The starting design was a 70-residue minibinder that laid two helices against a largely helical face of its target, an HPt domain-containing protein from Herbaspirillum. All structures and binding effects described here were computed, not measured.

Target sequence: MNDNQYQHINPEPLLEAMGGDAAACRHMFGTFAQSAPATFGRLEDAIKADDAQQVKREAHSLKSMTALVGAGPLTDMLKAIEQQSRAEPPQSAQPQLPELKKLFAAVAGEVRHYVEQVGVPH

Starting design: SDDEAEENTEDDPNLAPDQMALKRLRNFLRATSRELRIPGPEQNPPFARQIATMAIIVRKLARRVARRHQ

Structure prediction before any mutation:
Amino acid sequence: MNDNQYQHINPEPLLEAMGGDAAACRHMFGTFAQSAPATFGRLEDAIKADDAQQVKREAHSLKSMTALVGAGPLTDMLKAIEQQSRAEPPQSAQPQLPELKKLFAAVAGEVRHYVEQVGVPH
Amino acid sequence: SDDEAEENTEDDPNLAPDQMALKRLRNFLRATSRELRIPGPEQNPPFARQIATMAIIVRKLARRVARRHQ
């Protein structure tokens, strides 16, 4: 239970589901590192513009990515932002943007660390 | 994006842990495929291989889950 050395991500559920295949797990986290920043950028822009439909689309997509890397609090925030965009009238996510940005940066940093540390032989 | 808004990422409390992992992997593959489009510019062949590798991994897990819950 103490195998997770990260504060913002958790590779263990995915690793366990893959039967302990660390290379497969590293591949998925590497794909997150390559793709999630672009999705986050579009989400941030949509929030700043109060574009509720675009916020819904980008939050939905990003939470699929963050759920896989075990970023629970960030995933929960993205769920809440998606629900706010569906409200009548839509609720702005601008108040959450500072914390969202901080959490995403922390998650992305840990994902990059995981990919680099696990994939580098001694 | 309209098909994806309703059901793909909602947790289903009736899923076993391996079924939930598979659902999350499929959702992840869909989300990342849009970011790393295979038919994009010719400068993206490494991303096409990366997506293909993910699809293989997802298929392996799907077969494991199907055997356990058939």

On the binder's first helix, F28 sat among target M28, T31, F32, M65 and L68, flanked by binder L25, A31 and T32, while binder E35 formed a salt bridge with target R42. On the second helix, F47, Q50, T53, M54 and I57 covered a strip of the target comprising M18, A24, H27, M28, T31 and Q34. Each trial edited the best design so far, called the incumbent, and was compared with it.

## Trial 1: A5E

Binder A5 lay in a loop without lasting target contact. When A5E was evaluated, the result was a tighter predicted binder than the starting design, and it became the incumbent. The glutamate made no stable contact either, but salt bridges appeared from binder E6 to target R86 and from binder E10 to target K79. Any benefit was probably indirect, perhaps through repositioning of this acidic loop.

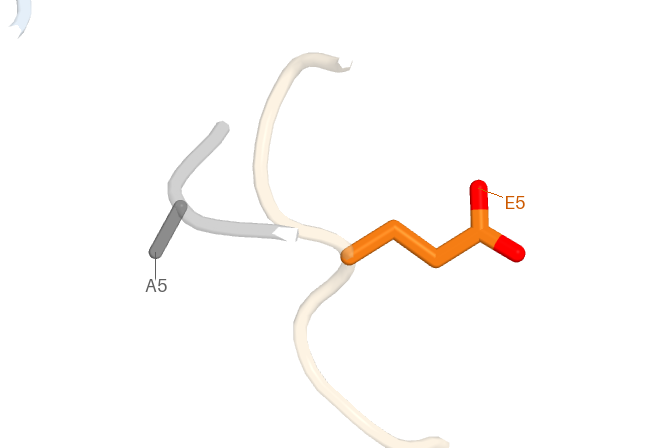
A5E, with the old binder overlaid on the new pose, the old side chain gray and the new orange; target residues, blue in other close-ups, are too distant to appear. Each close-up shows one of several predicted models, with close polar atoms joined by dashes; the description keeps to bonds found in a majority of the models.

## Trial 2: E6W

Binder E6, in the same loop, paired with target R86 but lay near the like-charged target E82. With E6W made, predicted binding was essentially untouched, and the incumbent stood. The tryptophan rested against target H60, while target K63 traded a hydrogen bond with binder T9 for a salt bridge with binder E10. These changes may have offset one another.

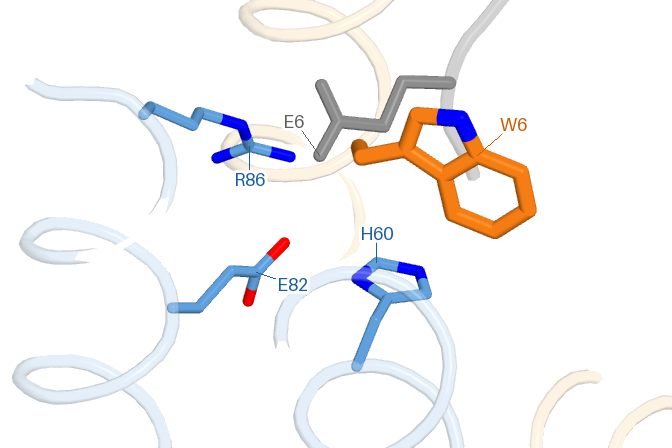
E6W with target H60, E82 and R86.

## Trial 3: D18L and I51E

Binder D18, on the first helix, had no persistent target contact, and I51, on the second, only grazed target T31. With D18L and I51E together, the binder was expected to bind far less avidly, and both edits were discarded. No reliable pose emerged. A charge at position 51 may have disturbed packing beside the interface, but neither edit was tested alone.

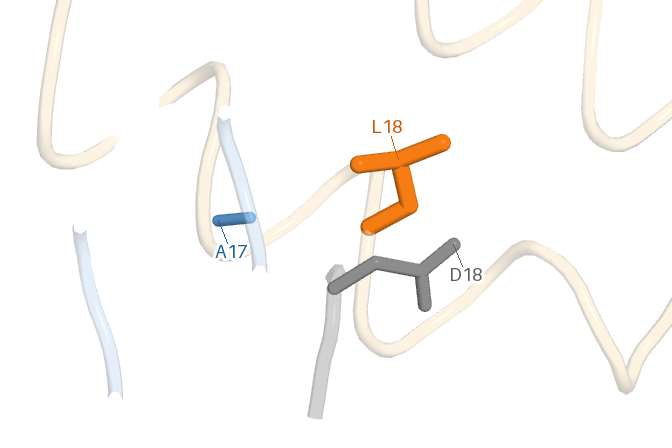
D18L with target A17.

## Trial 4: T32R

Binder T32, on the first helix, pressed against target T31. The model suggested that T32R left affinity far lower than before, so threonine stayed. The variant could not be placed on the target with confidence. A long, charged arginine probably could not fit where a small side chain had let the helices approach closely.

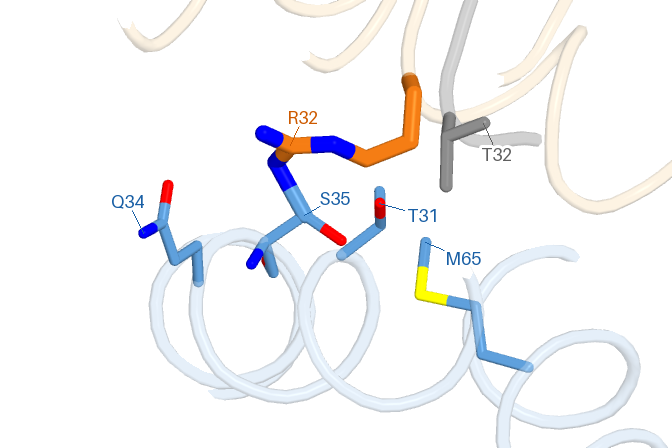
T32R with target T31, Q34, S35 and M65.

## Trial 5: M54D

Binder M54, on the second helix, lay against target M28. Computed binding strength for the M54D variant seemed higher than for the incumbent, and the edit was carried forward. Aspartate retained that contact while also touching and hydrogen-bonding to target T31, and binder T32 gained contact with target M65. A polar partner for the target's threonine hydroxyl plausibly helped, even though the binder's loop lost its links to target K63 and K79.

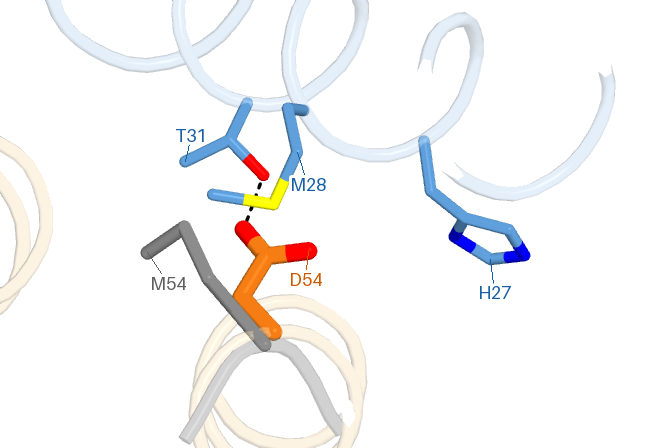
M54D with target H27, M28 and T31.

## Trial 6: D54H

Binder D54 now touched target M28 and T31, with a hydrogen bond to the latter. The predicted outcome for D54H, set against the incumbent, was a wash, and aspartate remained. Histidine preserved both contacts and the bond, amid some shifts elsewhere. This suggested that hydrogen bonding mattered more here than negative charge.

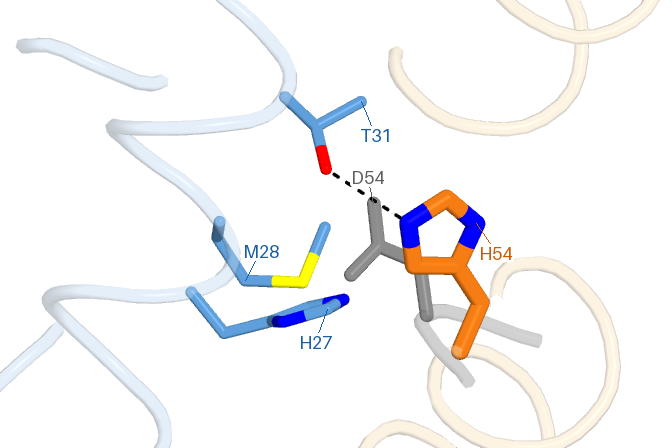
D54H with target H27, M28 and T31.

## Trial 7: Q50L

Binder Q50, on the second helix, hydrogen-bonded to target T31 and to both the backbone and side chain of target H27. Evaluation of Q50L gave a far looser predicted binder than the incumbent, and the edit was dropped. There was no trustworthy pose to inspect. Leucine's branched, nonpolar side chain cannot form hydrogen bonds, and it may have suited this polar patch poorly.

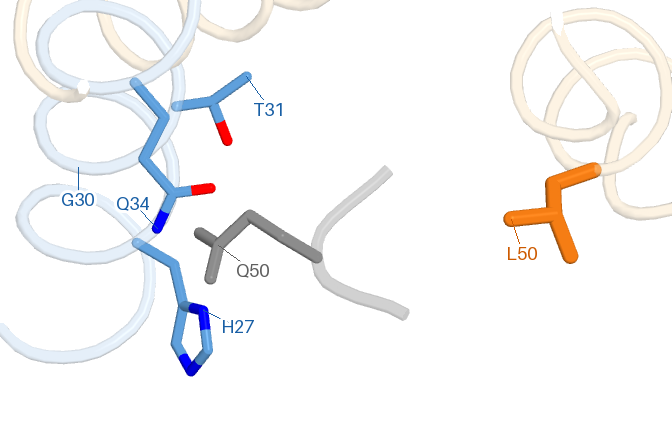
Q50L, overlaid on the earlier design's pose, with target H27, G30, T31 and Q34.

## Trial 8: P39Q

Binder P39, toward the end of the first helix, made no regular contact with the target. Were P39Q made, binding would probably improve, according to the prediction, so this variant became the incumbent. Glutamine only brushed target Q34 and A38, and the salt bridge from binder E10 to target K79 returned. Removing proline's backbone constraint may have mattered more than such light contacts.

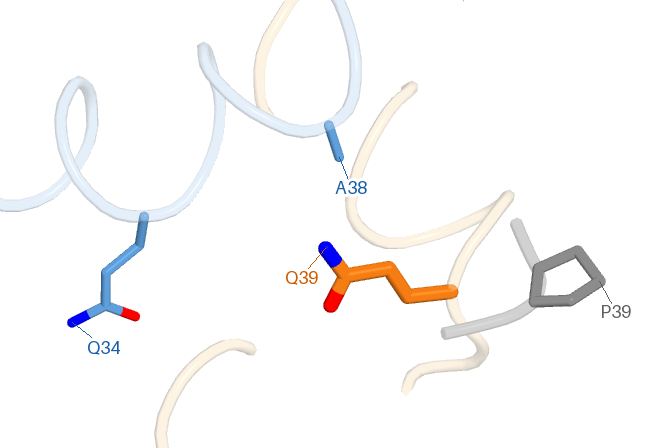
P39Q with target Q34 and A38.

## Trial 9: F47L and T53R

On the binder's second helix, F47 leaned on target Q34 and S35, and T53 on target H27. With F47L and T53R, the modelled binder might well have bound just as before, and neither edit was kept. Leucine held the same partners as phenylalanine, while arginine stayed against target H27 and added a hydrogen bond to it. The cost of ordering a flexible arginine may have cancelled that bond's value.

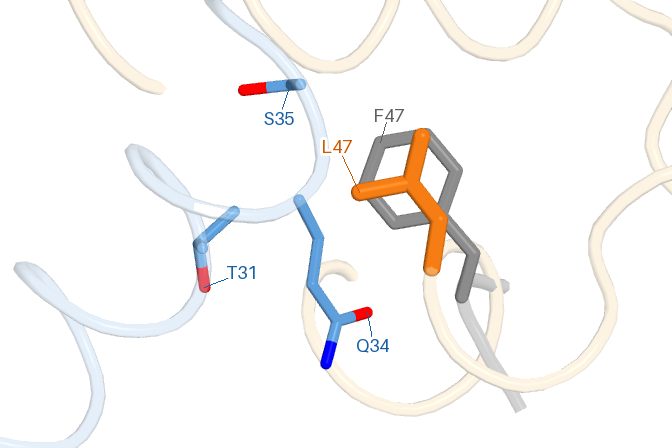
F47L with target T31, Q34 and S35.

## Trial 10: F47L

Binder F47, still against target Q34 and S35, was next changed alone. The model indicated that F47L left affinity about where it was, and the incumbent was retained. Leucine touched only target Q34, and binder E10 lost its salt bridge to target K79. An aromatic ring apparently offered little advantage against these polar neighbours.

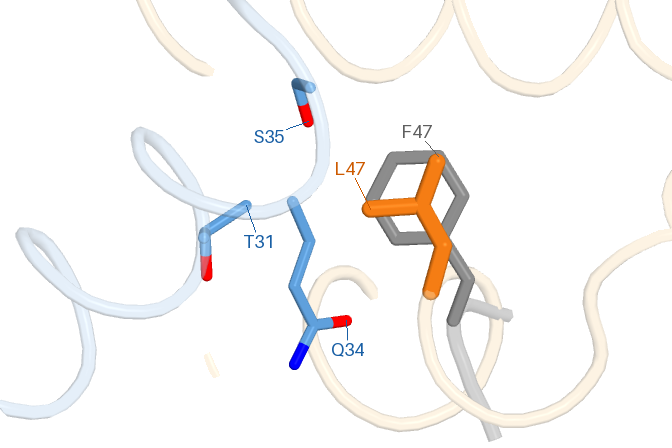
F47L as a single edit, with target T31, Q34 and S35.

## Trial 11: L25A and Q39S

On the first helix, binder L25 nestled among the hydrophobic target residues L14, M18, M28 and L68, while binder Q39 skimmed target Q34 and A38. Predicted binding strength with L25A and Q39S appeared higher than for the incumbent, and both were carried forward.

Alanine only just reached target M28 and L68, and serine had no lasting contact. However, binder D18, R24 and V58 now met target A17, A67 and M28, respectively, while binder E10 lost its salt bridge and binder Q50 its bond to the side chain of target H27. A smaller residue at position 25 may have let the helices settle differently, but neither edit could be credited alone.

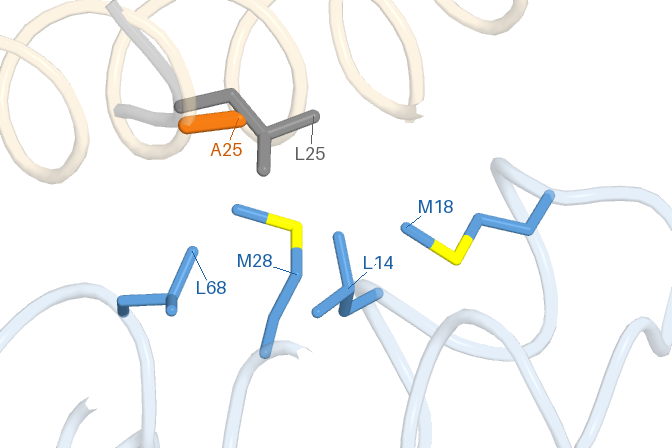
L25A with target L14, M18, M28 and L68.

## Trial 12: E6Q and R34N

By this stage, binder E6 had no stable target contact, and binder R34, on the first helix, lightly touched target R57 and S61. Relative to the incumbent, the computed outcome for E6Q with R34N was neither gain nor loss, and the pair was set aside. Neither new amide engaged the target consistently, suggesting that the two charges had contributed little in this pose.

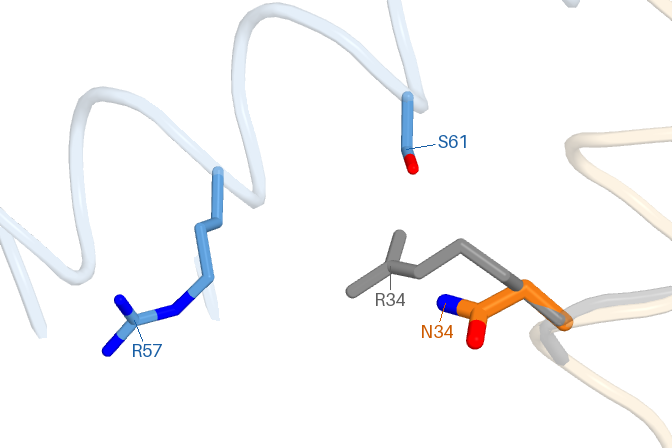
R34N with target R57 and S61.

## Trial 13: Q50K

Binder Q50 rested on target H27 and T31, hydrogen-bonding to the former's backbone and to the latter. On evaluation, Q50K gave about as tight a predicted binder as the incumbent, which stayed in place. Lysine lay along target H27, G30 and T31 without those bonds. They were therefore not indispensable in this background, and the contrast with leucine pointed instead to a preference for a long, flexible side chain with a polar tip.

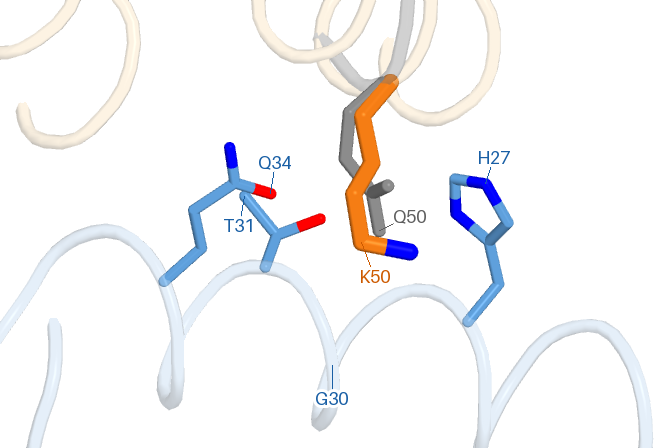
Q50K with target H27, G30, T31 and Q34.

## Trial 14: T53N

Binder T53 sat against target H27. If T53N were made, binding would be expected to stay much the same, and threonine was kept. Asparagine made only glancing contact with the histidine, so close packing from this position seemed to contribute little.

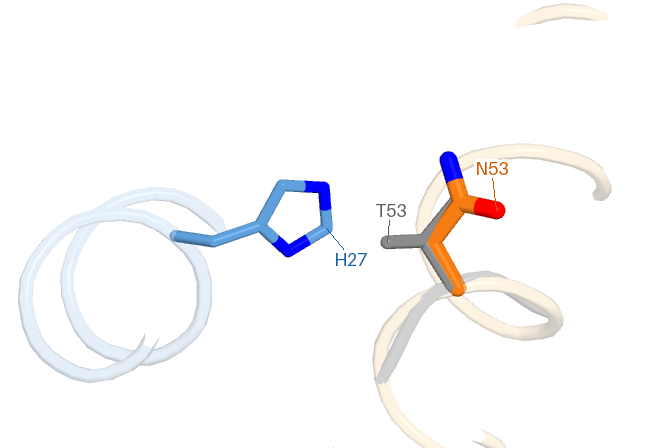
T53N with target H27.

## Trial 15: R24K

Binder R24, on the first helix, lay against target A67. With R24K, the binder was predicted to bind about as avidly as before, and the incumbent was unchanged. Lysine kept that contact, and binder T9 regained its hydrogen bond to target K63. Either residue's aliphatic stem could presumably cover the small alanine.

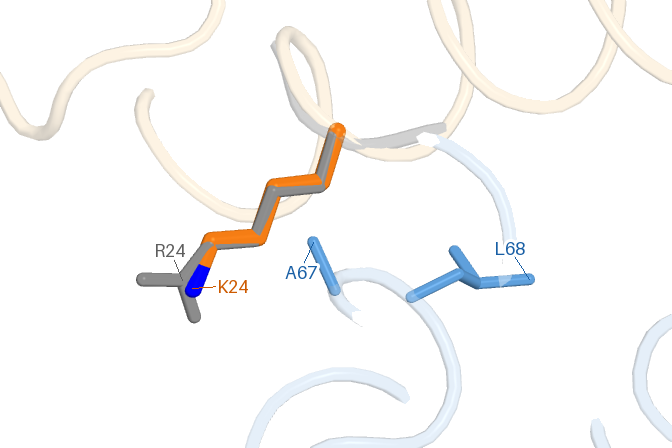
R24K with target A67 and L68.

## Trial 16: F28Y

Binder F28 occupied the largely hydrophobic pocket formed by target M28, T31, F32, M65 and L68. The model suggested that F28Y left affinity roughly unchanged, so phenylalanine remained. Tyrosine kept these contacts and hydrogen-bonded to the backbone of target M28 and F32. Elsewhere, binder E10 and Q50 gained polar contacts, while binder D54 no longer packed against target T31. The new bonds may only have repaid the cost of removing the hydroxyl from water.

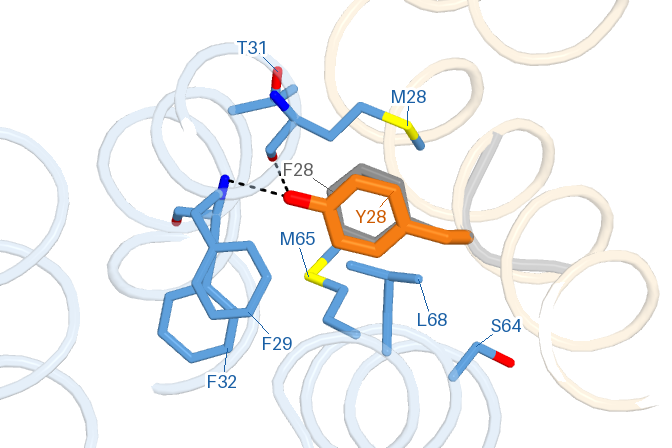
F28Y with target M28, F29, T31, F32, S64, M65 and L68.

## Trial 17: F47L

Binder F47 still touched target Q34 and S35 in the incumbent that carried A25 and S39. Modelled binding strength for F47L seemed level with that incumbent, and the edit was not adopted. Leucine here contacted only target S35, binder Q50 gained a hydrogen bond to target H27, and binder D54 lost packing against target T31. The ring again appeared dispensable.

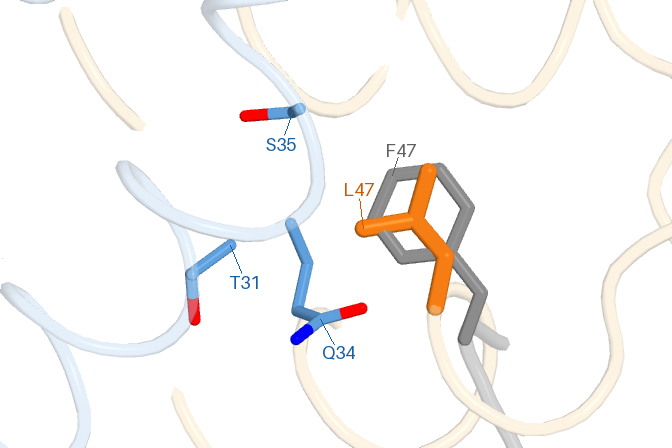
F47L beside target T31, Q34 and S35.

## The best design and what the target favors

Best design overall: SDDEEEENTEDDPNLAPDQMALKRARNFLRATSRELRISGPEQNPPFARQIATDAIIVRKLARRVARRHQ

This design, from trial 11, differed from the start by A5E, L25A, P39S (by way of glutamine) and M54D. It was predicted to bind far better than the starting design, and its interface was modelled with confidence.

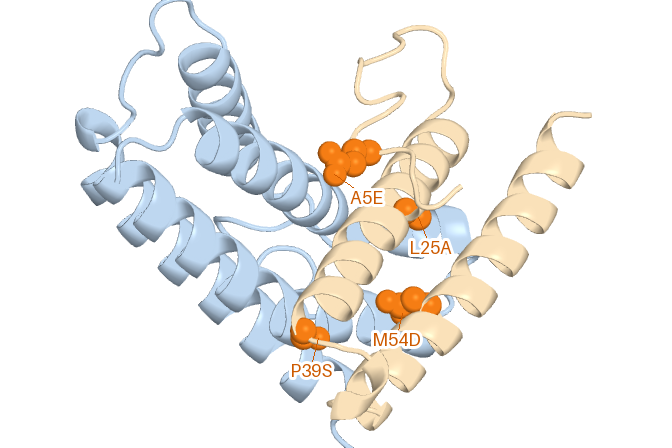
The whole final complex, with the target pale blue, the binder pale orange and the side chains that differ from the start shown as orange spheres.

On the binder's first helix, the predictions favored an aromatic residue at position 28, either phenylalanine or tyrosine, in the pocket around target M28, F32, M65 and L68, and a small residue such as threonine at position 32. Alanine at 25 and serine at 39 were favored as a pair. Binder E35 bonded to target T39 and R42, while binder I57, V58 and L61 on the second helix covered target A17, M18, A24 and M28, although no edit tested these positions.

Facing target H27 and T31, the predictions favored a long, polar side chain at binder position 50 and a hydrogen-bonding one, aspartate or histidine, at 54. Binder positions 6, 24, 34, 47 and 53 tolerated the replacements tried. The choices to avoid in the binder, on this computed evidence, were arginine at 32, leucine at 50 and the combination of D18L with I51E, along with, less severely, proline at 39 and methionine at 54.